Q: The target is a DUF6894 domain-containing protein from Alphaproteobacteria: MGRFYFHLKSAGVVIPDEEGQDLPSLSVAQCEALSSARELLANAIKAGRSELPESFVIADEEGRVLDTIQLATVRPKSLNK

The starting antibody Fv, with each chain numbered sequentially, is: VH: QVQLQQPGTDLVKPGASVKLSCKASGYDFTDNRMHWVKQRPGQGLEWIGNINPYNGSTNQNEKFKNKATLTVDKSSSTAYMHLSSLTSEDSAVYYCAILQNSSFYWGQGTTLTVSS VL: DIVMTQSQKFMSTSVGDRVSVTCKASQNVYIALAWYQQKPGQSPKALIYSATDRYSGVPDRFTGSGSGTDFTLTISDVQSEDLTEYFCEQHESTPVTFGGGTKLEIK

A model of the two together, with the target as the first chain:
């Protein structure tokens, strides 16, 4: 169990997650980030948007970057059938 | 697109020190911790530690805390690992790597040979 | 430290066969497990992330399965270029630890 922070990078700006979320492990945090990234990409495709958010940064309470999920490499779940 | 450039080889004498480099490109250098991994034939892969390029904070494997010192130079997007008091046990391939999309992306590795 | 065990150091197989490489973690690593292929003289190449997800560009014949402590990389329809070394890695907790590797050889 730990507190994880999911910062969003978009258009060169960091939108910090100030609250965080208590999750049992890094692997659960990675699943949450991937799910959120896939949903954001799917919504952007449906809306015909030309600009996508760049990445989710997973950090711990001490601000250590644990993983970065690049949205450009994430395939939407709805496209996977 | 992501590139982690490492010198291919280095030959050093026992007792010396060496500073291995890893130049990053194709991503924002401060987004990912830089990891270092040692690979010896027959010994497999050993994680040495990582460094957060944004603030310089480190996590190190206890086995290596008196052997390896990790630093970064943000202006050149380069991570460094200093190895001290070299012995033949330090002869290995040393990789830098970043955790991205839930797996490591690896540099090409530097083969360090410690020999008389 | 979480010990990652690949019980078979060598496995013999033939082109066209199905082979499974196993990896056991000494503690629950959930899905924070990746599989790598490493050819001689090359850096590791990621095949599978999050225990089961295939990287783009990795052939469909590579399948990851398992969660928690028991993990399997299955190669269906083995090709000659697949006759090399495979290892698992956990990043659930530090230190990051690796399996000892399994080398696939021609039968």
């Amino acid at each position: 169990m730990g507190r994880f922070y999911f910062h969003l990078k978009s258009a060169g700006v960091v939108i910090p997650d100030e609250e965080g979320q208590d999750l049992p492990s890094l692997s659960v945090a990675q699943c949450e980030a991937l799910s959120s990234a896939r949903e954001l990409l799917a919504n952007a495709i449906k809306a015909g948007r030309s600009e996508l958010p760049e990445s989710f940064v997973i950090a711990d309470e001490e601000g250590r970057v644990l993983d970065t999920i690049q949205l450009a490499t994430v395939r939407p779940k709805s496209l996977n059938k | 697109q992501v590139q982690l450039q490492q010198p291919g080889t280095d030959l050093v004498k026992p007792g010396a020190s060496v500073k291995l480099s890893c130049k990053a490109s194709g991503y924002d250098f401060t987004d990912n911790r830089m990891h270092w991994v040692k690979q010896r034939p027959g010994q497999g892969l050993e994680w040495i530690g990582n460094i957060n390029p944004y603030n310089g904070s480190t996590n190190q494997n206890e086995k290596f805390k008196n052997k390896a010192t990790l630093t970064v130079d943000k202006s050149s997007s380069t991570a460094y690992m200093h190895l001290s008091s070299l012995t033949s046990e330090d002869s290995a391939v040393y990789y830098c790597a970043i955790l991205q999309n839930s797996s490591f992306y690896w540099g090409q590795g530097t083969t360090l040979t410690v020999s008389s | 430290d979480i010990v990652m065990t690949q019980s078979q150091k060598f496995m013999s197989t033939s082109v066209g066969d199905r082979v499974s490489v196993t990896c056991k973690a000494s503690q629950n690593v959930y899905i924070a497990l990746a599989w790598y292929q490493q050819k001689p003289g090359q850096s590791p190449k990621a095949l599978i992330y999050s225990a089961t997800d295939r990287y783009s560009g990795v052939p469909d014949r590579f399948t990851g399965s398992g969660s928690g402590t028991d993990f399997t990389l299955t190669i269906s329809d083995v090709q000659s270029e697949d006759l090399t070394e495979y290892f698992c890695e956990q990043h659930e907790s530090t230190p990051v630890t690796f399996g000892g590797g399994t080398k696939l050889e021609i039968k």

A: All structures and binding effects here are computed estimates that only experiments could confirm.

Q: How does light Y30F/S50Q fare?

A: It ranks far worse than the starting design, which stays the reference. Light Y30 originally rests against target S25, and light S50 grazes target L34. The mutant removes a ring hydroxyl and lengthens a polar side chain, but it cannot be placed reliably on the target, so contacts offer no explanation.

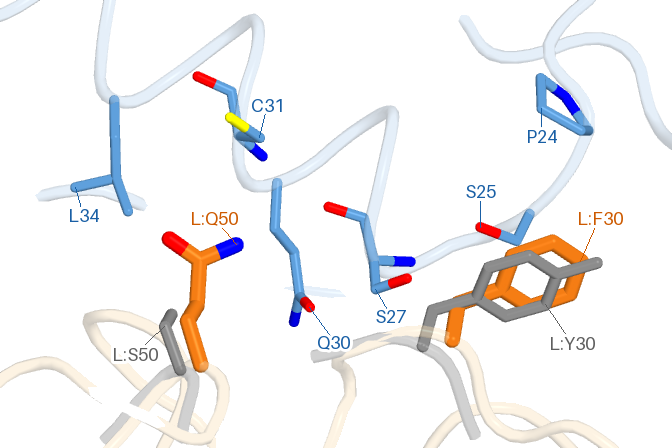
Light Y30F/S50Q near target S25, S27 and L34, with old side chains gray, new ones orange and target residues blue. Throughout, dashed lines are the polar contacts of just the one model drawn; the text counts only contacts that most of the models share.

Q: What about heavy R33T/S102A with light S50Q?

A: This mutant is expected to be a far stronger binder and becomes the reference. Heavy R33 sits against target R64, so threonine plausibly relieves charge repulsion while hydrogen bonding to the target V65 backbone. Heavy A102 gives up serine's side-chain bond to target D67, keeps the backbone one and packs against target Q30. Light Q50 reaches far enough to bond with the target S27 backbone. The three arrive together, so none earns the credit alone.

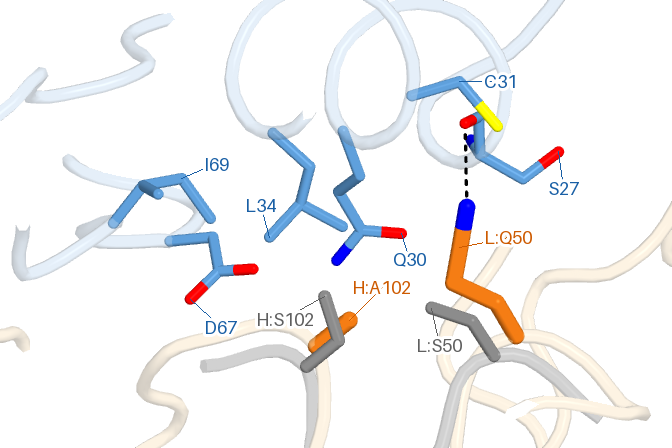
Heavy S102A and light S50Q with target S27, Q30 and D67.

Q: And adding light Y30F/R54Y?

A: It ranks better, and both mutations carry forward. Light F30 meets target S25 just as tyrosine does. Light R54 has no lasting contact, whereas Y54 lies against target S78 and K81. A neutral ring may suit a lysine neighbor better than arginine does, though that mutation is not isolated. Light F30 and Q50, unfavorable together earlier, now coexist, suggesting that their surroundings matter.

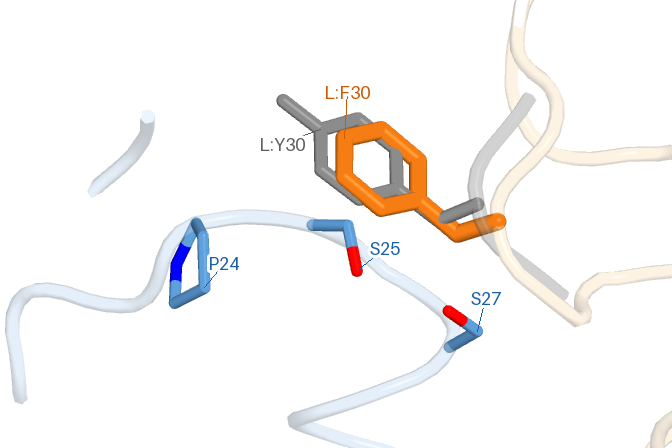
Light Y30F beside target P24, S25 and S27.

Q: What happens with heavy Q100H and light Y49Q/D53S?

A: The combination is computed to be highly unfavorable. In the reference, heavy Q100 contacts target D67 and Q70, light Y49 hydrogen bonds to target R38, and light D53 forms a salt bridge with target K77. The mutant has no trustworthy bound arrangement, perhaps because it disturbs several anchors at once.

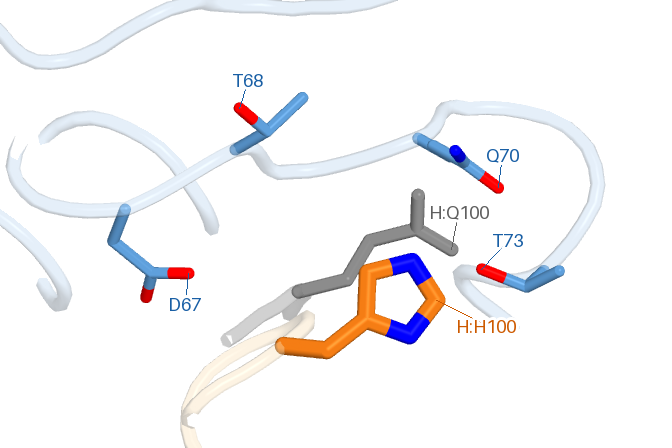
Heavy Q100H among target D67, T68, Q70 and T73.

Q: How does light I31F/Q50S compare?

A: It ranks worse, so the reference stands. Light I31 only brushes target S27 and C31, while phenylalanine packs against both and target V28. Light S50, however, loses glutamine's bond to the target S27 backbone. The added packing may not make up for that polar link.

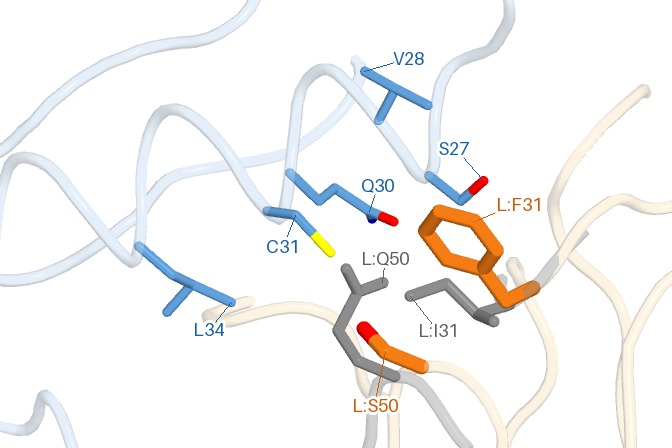
Light I31F/Q50S near target S27, V28 and C31.

Q: What about heavy L99G with light Q50S/Y54R?

A: A much weaker binder is expected. Glycine removes the heavy L99 side chain that rests on target D67, and the light reversions replace residues contacting target S27, S78 and K81. The mutant's placement is uncertain, so lost packing and hydrogen bonding are only a possible cause.

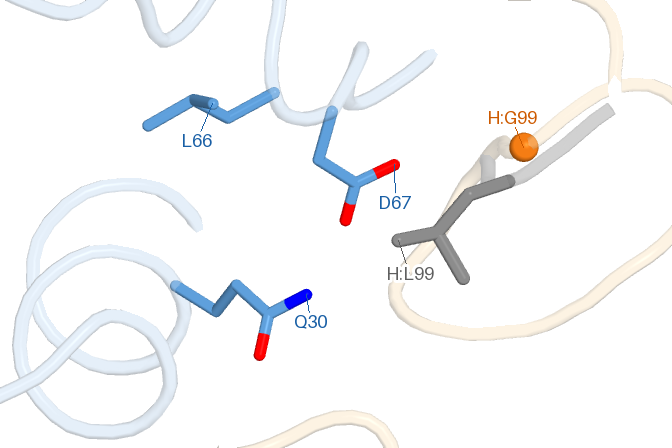
Heavy L99G beside target Q30, L66 and D67.

Q: And light Y49G/Y55F?

A: This pair ranks far worse. Light Y49, although a framework residue, hydrogen bonds to target R38, and glycine leaves no stable contact there. Light 55 has none as either tyrosine or phenylalanine, while light E92 loses its bond to the target L26 backbone. Removing light Y49 seems the likelier cause, but the pair cannot be separated.

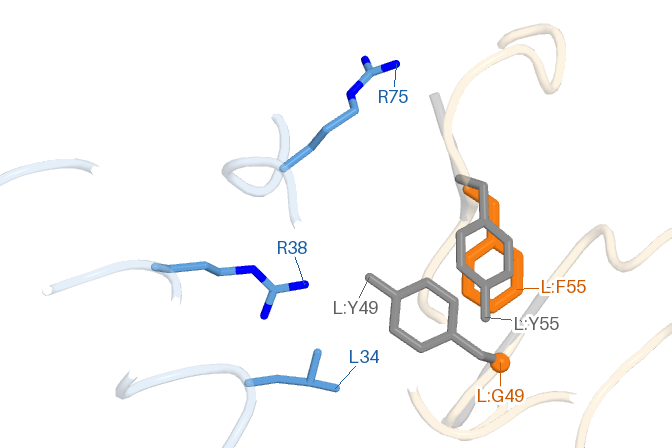
Light Y49G/Y55F with target L34, R38 and R75.

Q: What does light Q50S/Y54R do with heavy L99 intact?

A: It too is computed to be strongly unfavorable. Light S50 loses the bond to target S27, and light R54 loses the packing against target S78 and K81. The two reversions are therefore costly even without heavy L99G, which suggests that these light-chain contacts help hold the target.

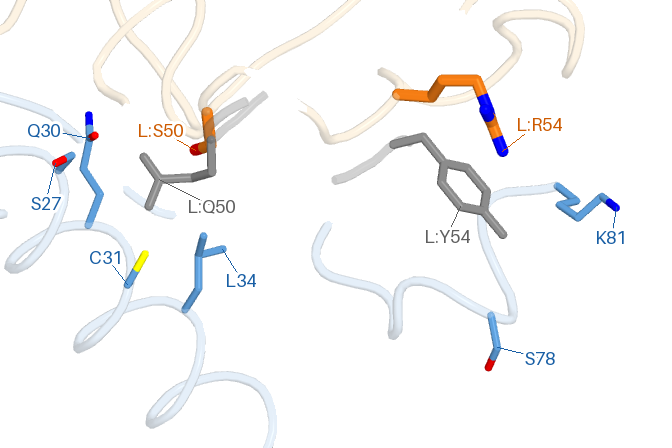
Light Q50S/Y54R with target S27, S78 and K81.

Q: How about light A32V/E92G?

A: The mutant ranks far worse. In the reference, light A32 fits against target S27, and light E92 touches target S25 and bonds to the backbone of target L26 and S27. Valine may crowd that spot, and glycine lacks a side chain to accept hydrogen bonds, but no dependable complex emerges to check either idea.

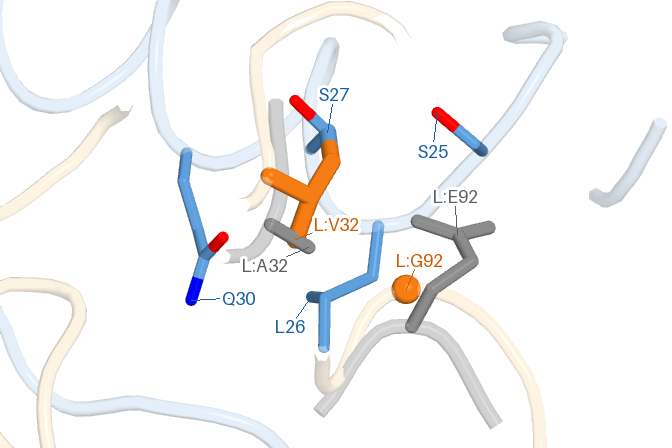
Light A32V/E92G near target S25, L26 and S27.

Q: And light A32L/S56D?

A: It is expected to be a far weaker binder. Light L32 extends alanine's contact with target S27 to L26 and Q30, but light D56 only skims target R75, where serine packs. Light Q50 also loses its bond to target S27, and light Y54 and E92 lose packing. The larger leucine may gain contacts at its neighbors' expense.

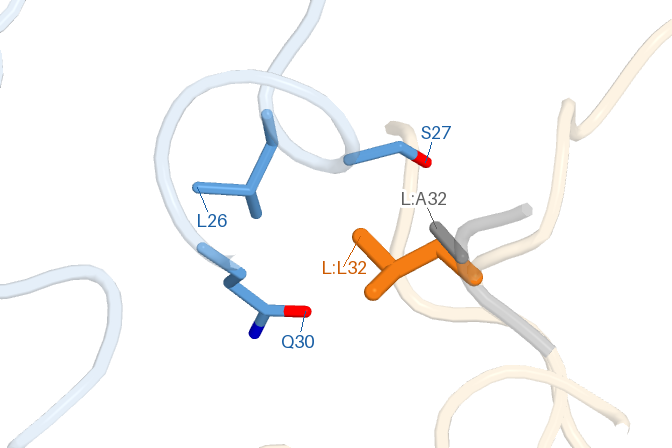
Light A32L beside target L26, S27 and Q30.

Q: What comes of heavy Q100T/A102S?

A: The result is computed to be very unfavorable. Heavy T100 trades packing against target Q70 for a bond to the target T68 backbone, and heavy S102 regains its side-chain bond to target D67. Meanwhile, light Q50 lets go of target S27. New hydrogen bonds need not help, possibly because burying polar groups costs them their bonds to water.

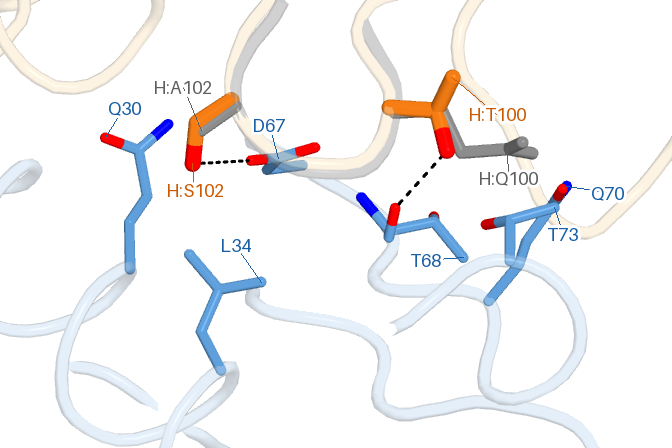
Heavy Q100T/A102S with target D67, T68 and Q70.

Q: Where does light Y49L/D53A land?

A: It ranks far worse than the reference. The hydrogen bond from light Y49 to target R38 and the salt bridge from light D53 to target K77 both vanish, with no persistent contact replacing them. This positively charged patch appears to prefer polar or acidic partners to plain hydrocarbon.

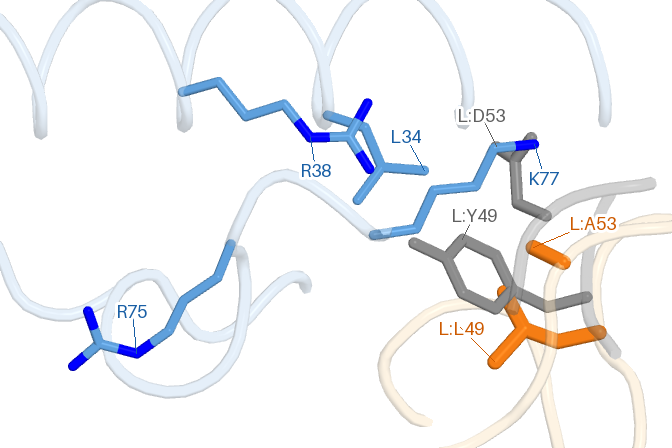
Light Y49L/D53A near target L34, R38 and K77.

Q: What about light A32I/H91F?

A: Predicted binding is much weaker. In the reference, light A32 sits against target S27 and light H91 hydrogen bonds to target Q30. Isoleucine adds bulk, and phenylalanine lacks histidine's bonding nitrogens. Either could matter, but the mutant's position on the target is too uncertain to tell.

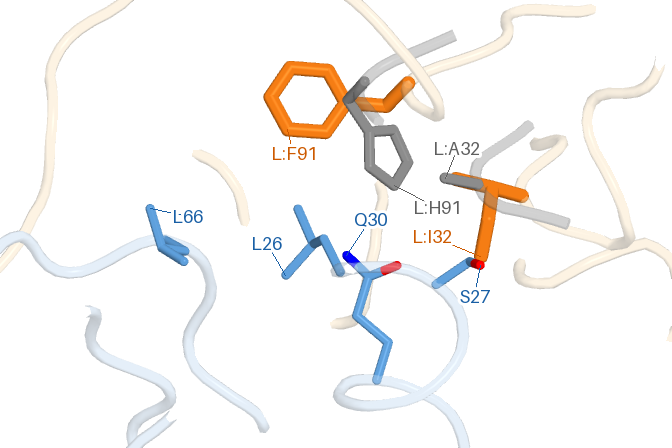
Light A32I/H91F among target L26, S27, Q30 and L66.

Q: And light F30L/I31M?

A: These mutations are computed to be highly unfavorable. Light L30 makes only glancing contacts where phenylalanine packs against target S25, and light M31 scarcely reaches target S27. Light E92 gains a bond to target S25, but it and light Q50 each lose one to the target backbone. The flexible replacements may support this edge less well.

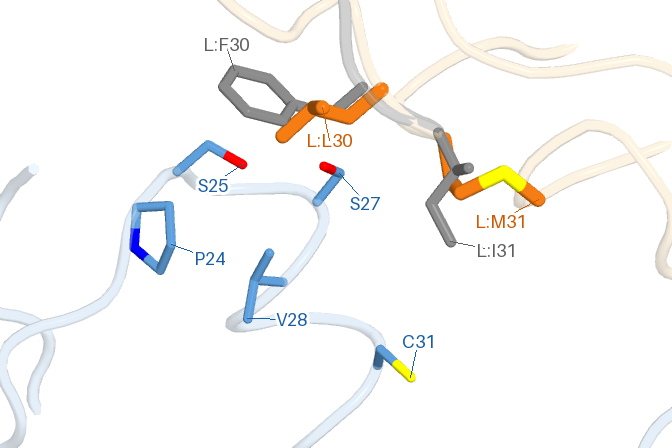
Light F30L/I31M with target S25, S27, V28 and C31.

Q: How does light I31A/Y55K fare?

A: It is expected to be a stronger binder and becomes the reference. Light A31 replaces isoleucine's marginal contacts with a hydrogen bond from its own backbone to target S27, perhaps because a small side chain allows a closer fit. Light K55 just reaches target R75, where tyrosine has no stable contact. Light E92 gains packing against target L26, while light Y54 loses target K81. The contacts reveal no clear benefit from the lysine, and neither mutation is tested alone.

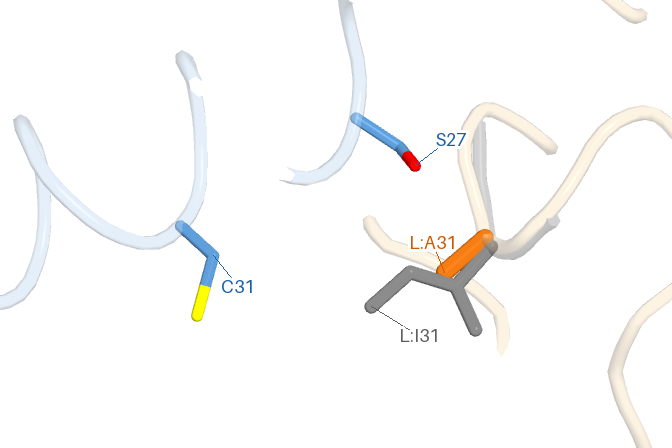
Light I31A beside target S27 and C31.

Q: What about light F30Q/H91L?

A: It ranks far worse and is not kept. Glutamine at light 30 merely grazes target S25, and leucine at light 91 loses the bond to target Q30. Some contacts appear elsewhere, but the salt bridge from heavy D28 to target K9 and the bond from light A31 to target S27 disappear, suggesting a shift across the interface.

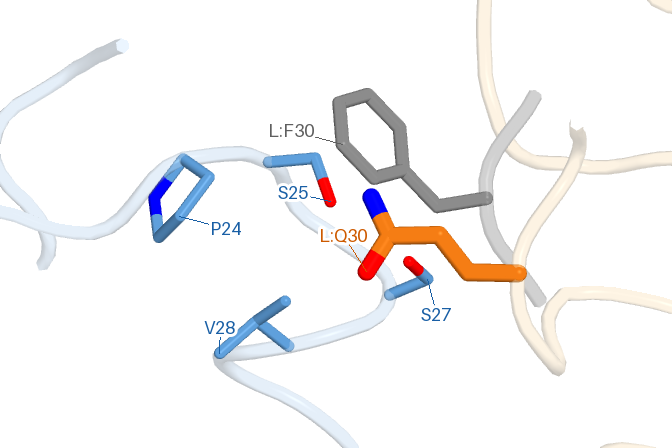
Light F30Q near target P24, S25, S27 and V28.

Q: Which design is best overall?

A: The one carrying heavy R33T/S102A and light Y30F/I31A/S50Q/R54Y/Y55K ranks far better than the start and has a confidently predicted interface. Its sequence is: VH: QVQLQQPGTDLVKPGASVKLSCKASGYDFTDNTMHWVKQRPGQGLEWIGNINPYNGSTNQNEKFKNKATLTVDKSSSTAYMHLSSLTSEDSAVYYCAILQNASFYWGQGTTLTVSS VL: DIVMTQSQKFMSTSVGDRVSVTCKASQNVFAALAWYQQKPGQSPKALIYQATDYKSGVPDRFTGSGSGTDFTLTISDVQSEDLTEYFCEQHESTPVTFGGGTKLEIK

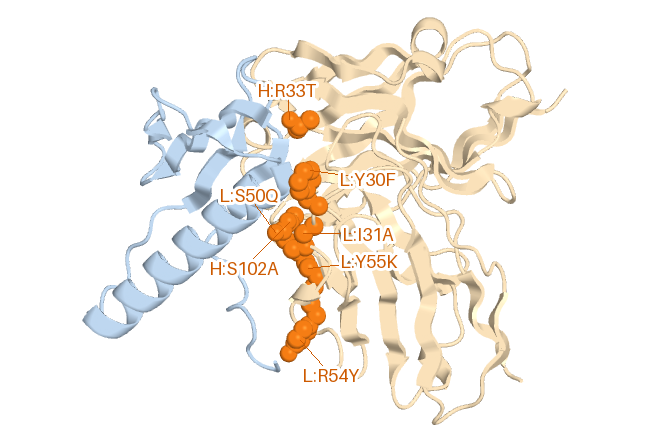
The whole final complex, with the target pale blue, the binder pale orange and side chains that differ from the start as orange spheres.

Q: What does this target want from a binder?

A: On the heavy chain, the predictions favor acidic D28 and D31 beside target K9, and neutral T33 by target V65. Heavy N32, L99, Q100, N101 and a small A102 hold the target strand from D67 to Q70 through packing and hydrogen bonds, many involving backbone.

On the light chain, they favor aromatic F30, small A31 and A32, and the hydrogen-bond acceptor E92 around target S25 to S27. Polar light Q50 and H91 both bond to target Q30 in the final model. There, light Y49 and acidic D53 engage target R38, and light Y54 offers its ring and a hydrogen bond to target N80.

Designs tend to rank worse with a positive charge beside target R64, extra bulk at light 32, no ring at light 30, or the polar contacts removed at light 49, 50, 53, 91 or 92. Every mutant combines mutations, so these preferences remain inferences about each position.